The target is a DUF2795 domain-containing protein from Pseudonocardia. Its site comprises a helical stretch with aromatic, small and charged side chains, the neighbouring loops, and part of a proline-rich tail.

Target sequence: MPEPSEGGRARRSVDRAPRSLHERLVDVLCDVRYPAERWEIIAGAAARGADRVTAYRLARLPYRTYPDLDAVLAGVFAAQPAMPTMPTMPTMPRPGRAGS

The starting binder was a nanobody: QVQLQESGGGLVQAGGSLRLSCAASGYTVSTGNTGWYRQAPGKEREFVAAIDDDGGTEYADSVKGRFTISRDNAKNTVYLQMNSLKPEDTAVYYCAAILFRGGTLYLYWGQGTQVTVSS

Backbone model:
Amino acid sequence: MPEPSEGGRARRSVDRAPRSLHERLVDVLCDVRYPAERWEIIAGAAARGADRVTAYRLARLPYRTYPDLDAVLAGVFAAQPAMPTMPTMPTMPRPGRAGS
Amino acid sequence: QVQLQESGGGLVQAGGSLRLSCAASGYTVSTGNTGWYRQAPGKEREFVAAIDDDGGTEYADSVKGRFTISRDNAKNTVYLQMNSLKPEDTAVYYCAAILFRGGTLYLYWGQGTQVTVSS
């Protein structure tokens, strides 16, 4: 039978810290081959199913060639992550998964 | 349902020009990311150019200064103007789109159009 949802039962996932943005980025970008352009990085993340927050942060990458994952991560974290008091949606329509 | 239909490929002599078209349906090119990739015989597919929703453009180093990506929002179509073509530009050119739907990124591909540059 379902348990009460207050307090105790809401802890189903609580004992594990949510993955950081850094961890999520490493995961969705693990198949990207470098050097890579911004578009290739976003396409690699799409192939692995990046979530909304990850997709938004990648969409803000500067237009340039990235020599490795560390450069991509530096680019994501150097971009201003601050949002206005109103929620901001990604500027792109939702990308599709490559026919994998 | 997203669909991408490339056209405009063909045979052209070195130094010539060609314009590829990617007619899109199922999304609006003015609010999406649409790009071009190419695959030459015996090589892996490589990035060529892209235009995103704010009009920002991206080019592979091998095509900068020769190729121009643009869009016509009224026709929901993205173009690749290819000038000063070289034999090494010979490839199948694919249109691709990145869309965020249902909380997930999706990548869609067209069927490709052949470009052949003869010397």

All structures and effects on binding described here were predicted by a model, not measured in a laboratory. Residues are numbered sequentially along each chain rather than by an antibody scheme. Each mutant was compared with the parent sequence, meaning the best design up to that point.

The first mutant changed Ile98 to Leu and Leu107 to Gln in CDR3, the binder's third variable loop. Ile98 had rested against target Trp39, Ile42 and Ala43, while Leu107 grazed Ala43 and Ala46. Predicted binding was reduced, and the binder could not be placed reliably. Altered branching at 98 or added polarity at 107 may have spoiled the fit to this nonpolar patch.

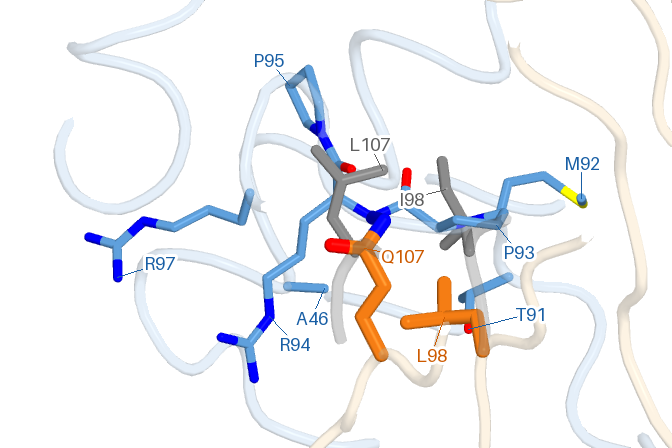
Ile98 to Leu and Leu107 to Gln, with old side chains gray, new ones orange, and target residues, including Ala46 and Met92, blue. The close-ups each come from a single predicted structure, whose polar contacts are dashed; the text follows the consensus of the predictions, so the two can differ.

In CDR2, binder Ala50, which lay against target Trp39, became Phe. By the model, this mutant was less likely to bind. No dependable complex emerged, perhaps because the added ring crowded the tryptophan.

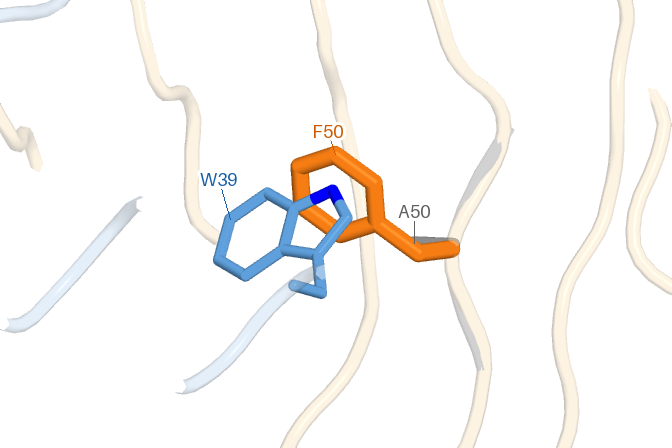
Binder Ala50 to Phe, beside target Trp39.

Ala97 to Phe altered a CDR3 residue with no consistent target contact. The mutation was predicted to be damaging and left the binding geometry uncertain. The contacts did not explain why.

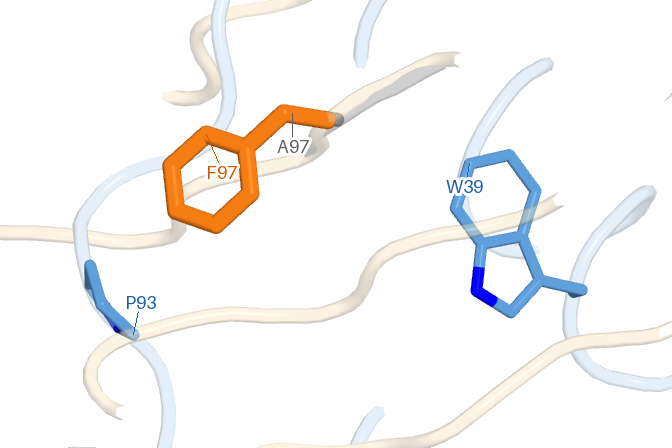
Ala97 to Phe, with target Trp39 and Pro93.

Ile98 to Trp enlarged the side chain that met target Trp39, Ile42 and Ala43. Predicted binding fell, with no trustworthy placement of the binder. An indole ring was probably too bulky for the space against the helix.

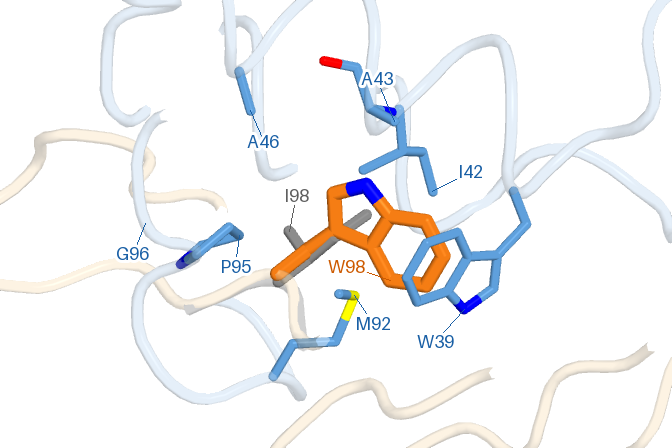
Ile98 to Trp, with target Trp39, Ile42, Ala43 and Ala46.

Next door, binder Leu99, which had no lasting contact with the target, became Val. Predicted binding improved, and Val99 was carried forward. The binder shifted on the target, although valine made no regular contact either. Its branching close to the backbone may have favored a useful loop shape.

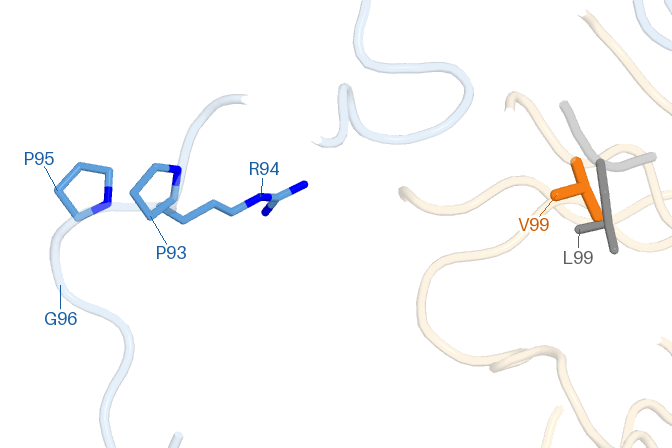
Leu99 to Val, with target Pro93, Arg94 and Pro95.

Binder Ala50 to Leu replaced the methyl group against target Trp39 with a branched chain. This was predicted to be severely damaging, and the model found no convincing arrangement. Taken with the Phe mutant, it suggested that the position lacked room for a large side chain, whether aromatic or aliphatic.

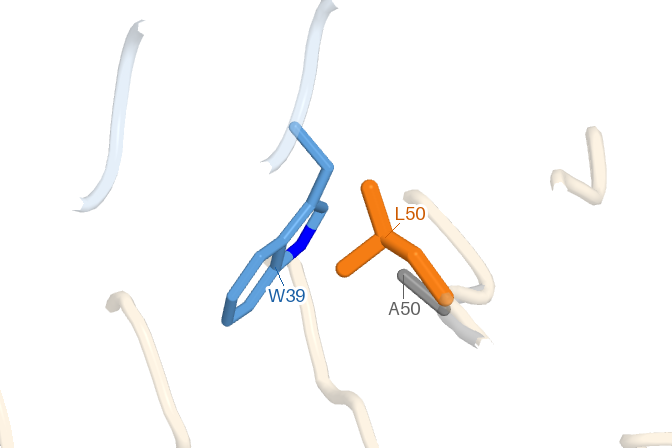
Binder Ala50 to Leu, beside target Trp39.

Asp53 to Glu was paired with Leu105 to Val. In the parent sequence, Asp53 had no stable partner, whereas Leu105 leaned on target Ala46 and Ala55. The pair lowered predicted binding and left the interface unresolved. Valine may have been too short to reach the alanines, though the two mutations were not separated.

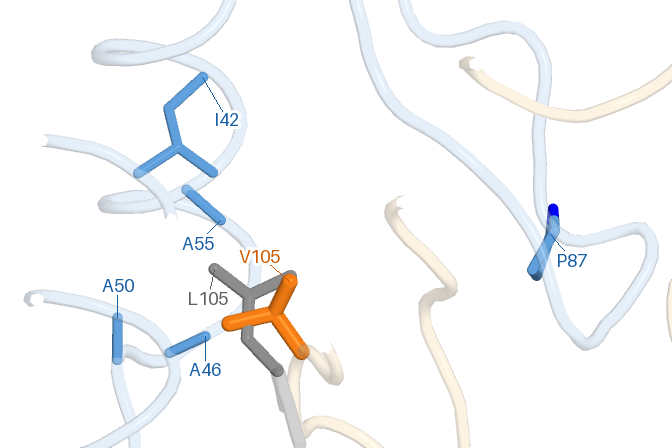
Leu105 to Val, with target Ile42, Ala46, Ala50 and Ala55.

Val99 to Pro revisited a CDR3 position that did not engage the target directly. The model judged the mutant less likely to bind and could not settle its orientation. Proline restricts the backbone and removes an amide hydrogen, so it may have distorted the loop.

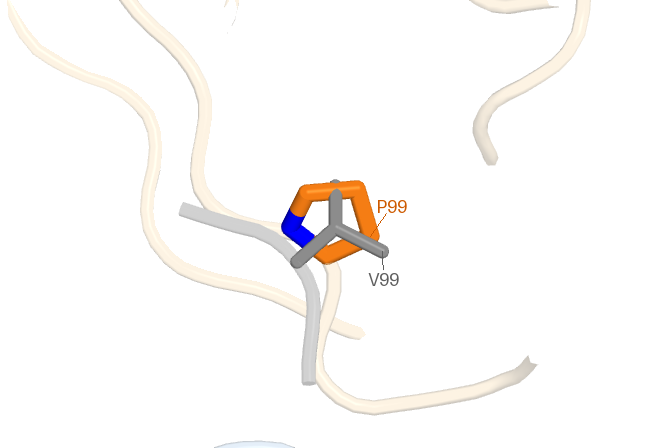
Val99 to Pro, with no target residue near enough to be drawn.

Further along CDR3, Thr104 to Arg replaced a residue that only brushed target Ala50. The mutation was predicted to be highly advantageous and joined the parent sequence. Arg104 lay against target Gly49, where the lack of a side chain may have let its long arm approach the backbone. No salt bridge appeared, and this modest contact did not fully explain so large a gain.

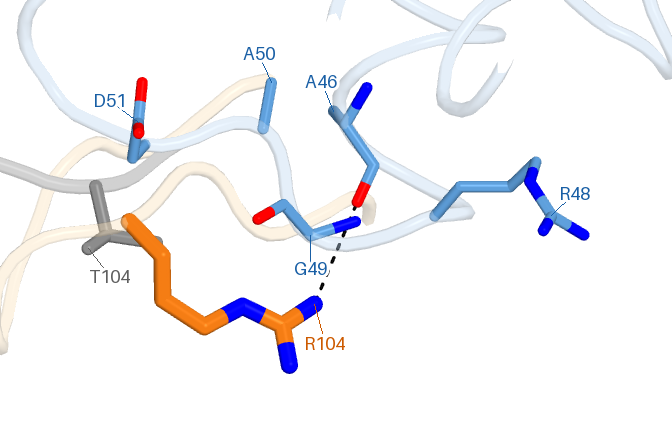
Thr104 to Arg, with target Gly49, Ala50 and Asp51.

Phe100 to Trp came together with Arg101 to Glu. Phe100 had touched target Arg52 and Pro90, while Arg101 had no persistent partner. Predicted binding was greatly reduced. Trp100 met target Arg52, Ala55 and Met89, and binder Arg104 traded its packing on Gly49 for a hydrogen bond to that residue's backbone. Binder Asp61 also came close to target Glu37. Repulsion between those acids, the larger ring or the charge reversal could each have contributed.

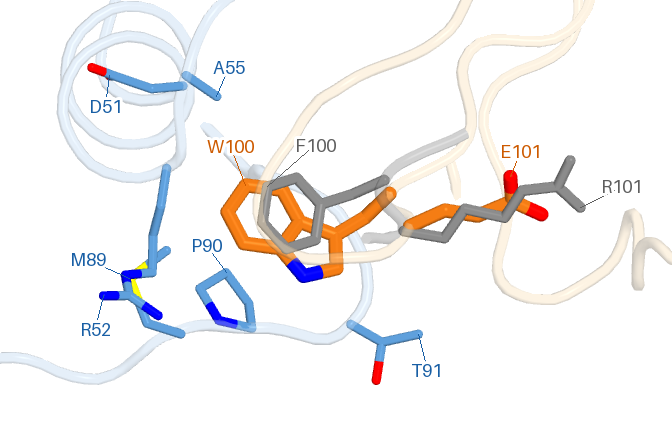
Phe100 to Trp and Arg101 to Glu, with target Arg52, Ala55, Met89 and Pro90.

Another mutant combined Glu58 to Tyr with Phe100 to Asp. Glu58, in CDR2, had hydrogen-bonded to the backbone of target Arg38 and Trp39 and pressed against Trp39 and Tyr63, despite the nearby negative charge of Glu37. Phe100 had contacted target Arg52 and Pro90. The mutant was far less likely to bind, by the model, and gave no credible complex. Losing the carboxylate that held the target backbone, the ring against Arg52, or both was a plausible cause.

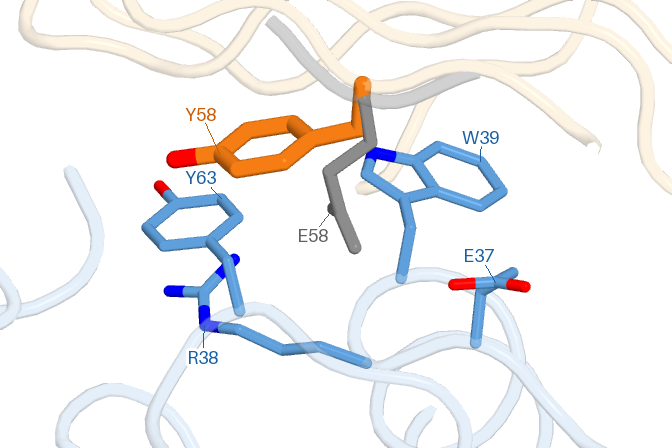
Glu58 to Tyr, with target Glu37, Arg38, Trp39 and Tyr63.

Ile98 to Thr put a smaller, polar residue at the contact with target Trp39, Ile42 and Ala43. Predicted binding dropped sharply. Thr98 only skimmed target Arg38 and Ile42, and the binder moved: its framework Phe47 left target Glu37 and Trp39 for Tyr63, and its Glu44 lost a salt bridge to target Arg33. Isoleucine's size and nonpolar shape apparently helped seat the whole interface.

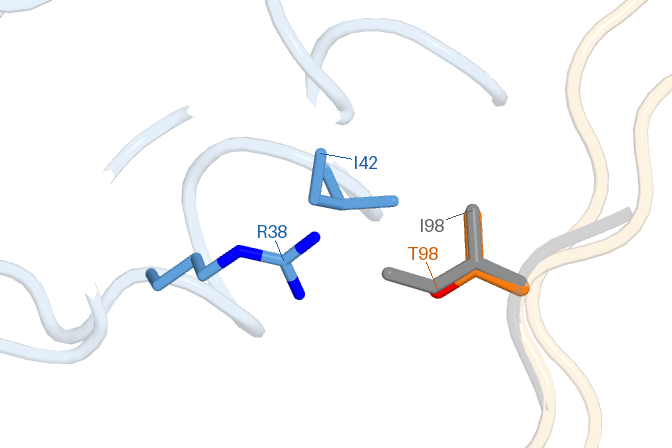
Ile98 to Thr, with target Arg38 and Ile42.

Asn33 to Ser, in CDR1, was accompanied by Tyr106 to Arg. Asn33 had sat against target Met92, and Tyr106 lightly touched Ala46. The pair was predicted to be advantageous, and both mutations were kept. Ser33 hydrogen-bonded to target Trp39, while Arg106 remained at the fringe of Ala46. The new bond offered a possible explanation, but neither mutation was tested alone.

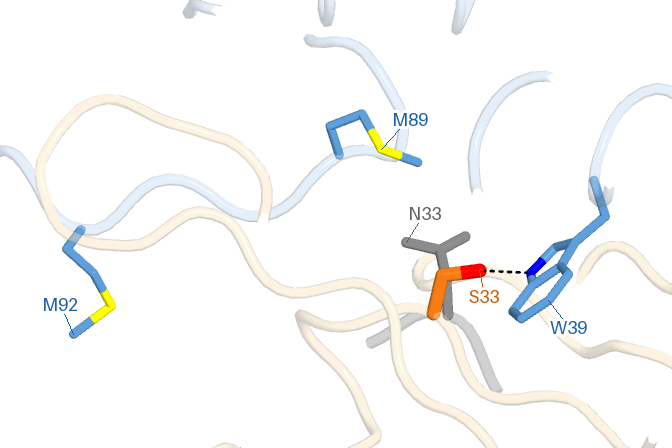
Asn33 to Ser, with target Trp39, Met89 and Met92.

Thr34 to Asp and Leu107 to Met followed. Thr34 had grazed target Trp39, and Leu107 by now covered Ala43, Ala46 and Ala47. The model rated this mutant much less likely to bind. The binder shifted, with Met107 against target Trp39 and Ala43 and Asp34 still only glancing off Trp39. A charge near the tryptophan or poorer coverage of the alanines may have been responsible.

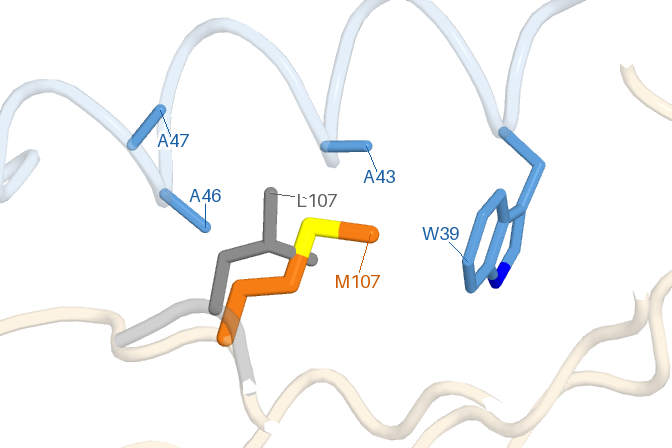
Leu107 to Met, with target Trp39, Ala43, Ala46 and Ala47.

Phe100 to Trp was then made alone, at a ring that rested on target Arg52. Predicted binding was reduced. Trp100 kept that contact and reached target Met92 and Pro93, but binder Asp52 lost its salt bridge to target Arg38. Extra contact with the probably flexible tail seemed not to repay that loss.

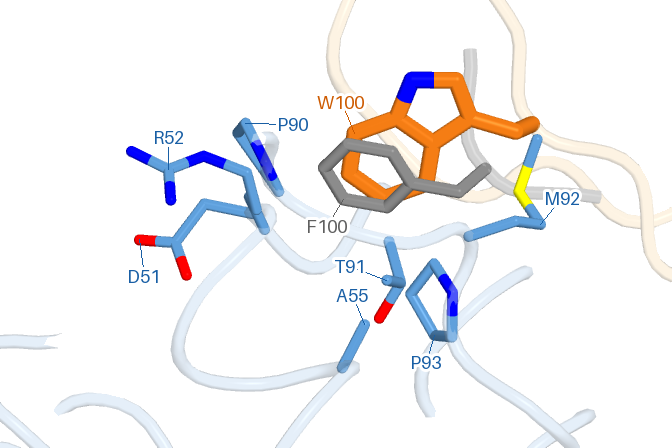
Phe100 to Trp, with target Arg52, Met92 and Pro93.

Gly103 to Trp added a side chain where CDR3 passed lightly over target Ala50, Asp51 and Arg52. It was predicted to be damaging, even though Trp103 lay against Arg52 and their backbones formed a hydrogen bond. The contacts did not account for this, but the loop may have needed glycine's flexibility.

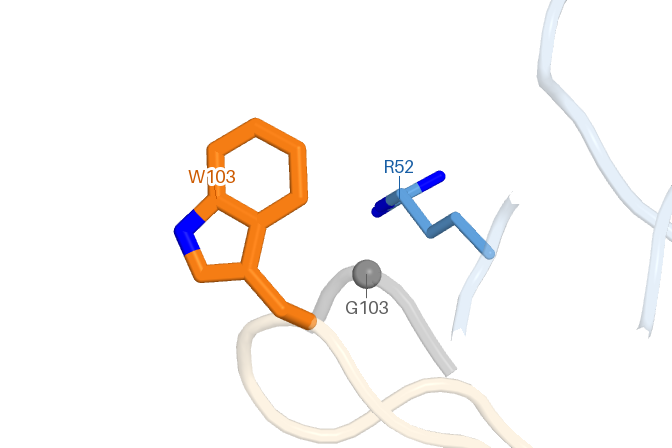
Gly103 to Trp, beside target Arg52.

Leu105 to Met was combined with Leu107 to Tyr. Leu105 had nestled among target Ala46, Ala50 and Ala55, with a backbone hydrogen bond to that Ala50, while Leu107 covered Ala43, Ala46 and Ala47. Predicted binding was much reduced, and the complex was poorly defined. The alanine-rich surface probably suited compact leucines better than a longer chain or a broad ring, though either mutation could have dominated.

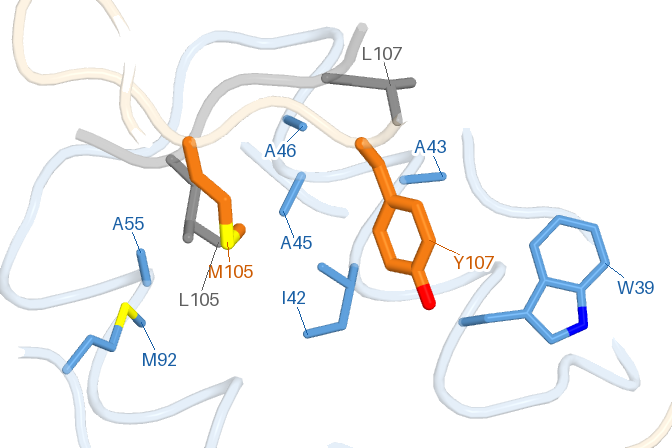
Leu105 to Met and Leu107 to Tyr, with target Trp39, Ala43, Ala46 and Ala55.

The best design in the series carried Asn33 to Ser, Leu99 to Val, Thr104 to Arg and Tyr106 to Arg. By the model, it was far more likely to bind than the starting nanobody, and its interface was predicted with confidence.

Final sequence: QVQLQESGGGLVQAGGSLRLSCAASGYTVSTGSTGWYRQAPGKEREFVAAIDDDGGTEYADSVKGRFTISRDNAKNTVYLQMNSLKPEDTAVYYCAAIVFRGGRLRLYWGQGTQVTVSS

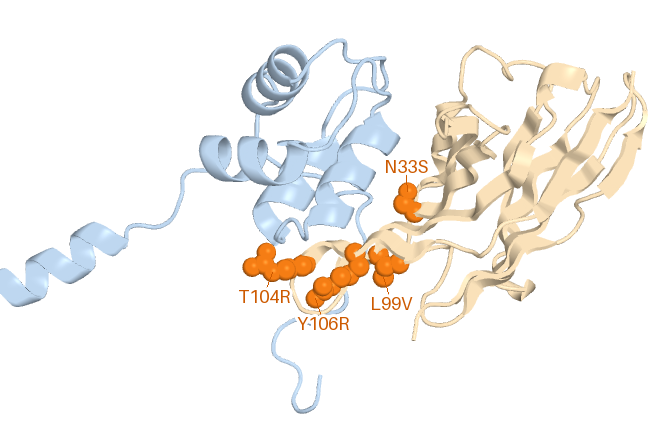
The whole final complex, with the target pale blue, the binder pale orange, and side chains that differ from the start as orange spheres.

Overall, the predictions favored a binder that surrounded target Trp39 closely, using aromatic Tyr37 and Phe47, a small Ala50, a branched, nonpolar Ile98 and a hydrogen bond from Ser33. Leucines at binder positions 105 and 107 covered the target's alanines, and Phe100 lay against target Arg52. Acidic residues bordered this core, with binder Glu44 pairing with target Arg33, and binder Asp52 and Glu58 with target Arg38. Within CDR3, the model also preferred Val99, Gly103 and especially Arg104.

The predictions argued against added bulk at binder positions 50, 97, 98, 100 and 103, a small polar residue at 98, and proline at 99. Against this target, they favored side chains that fitted the space at the helical face over ones that merely touched more of the protein.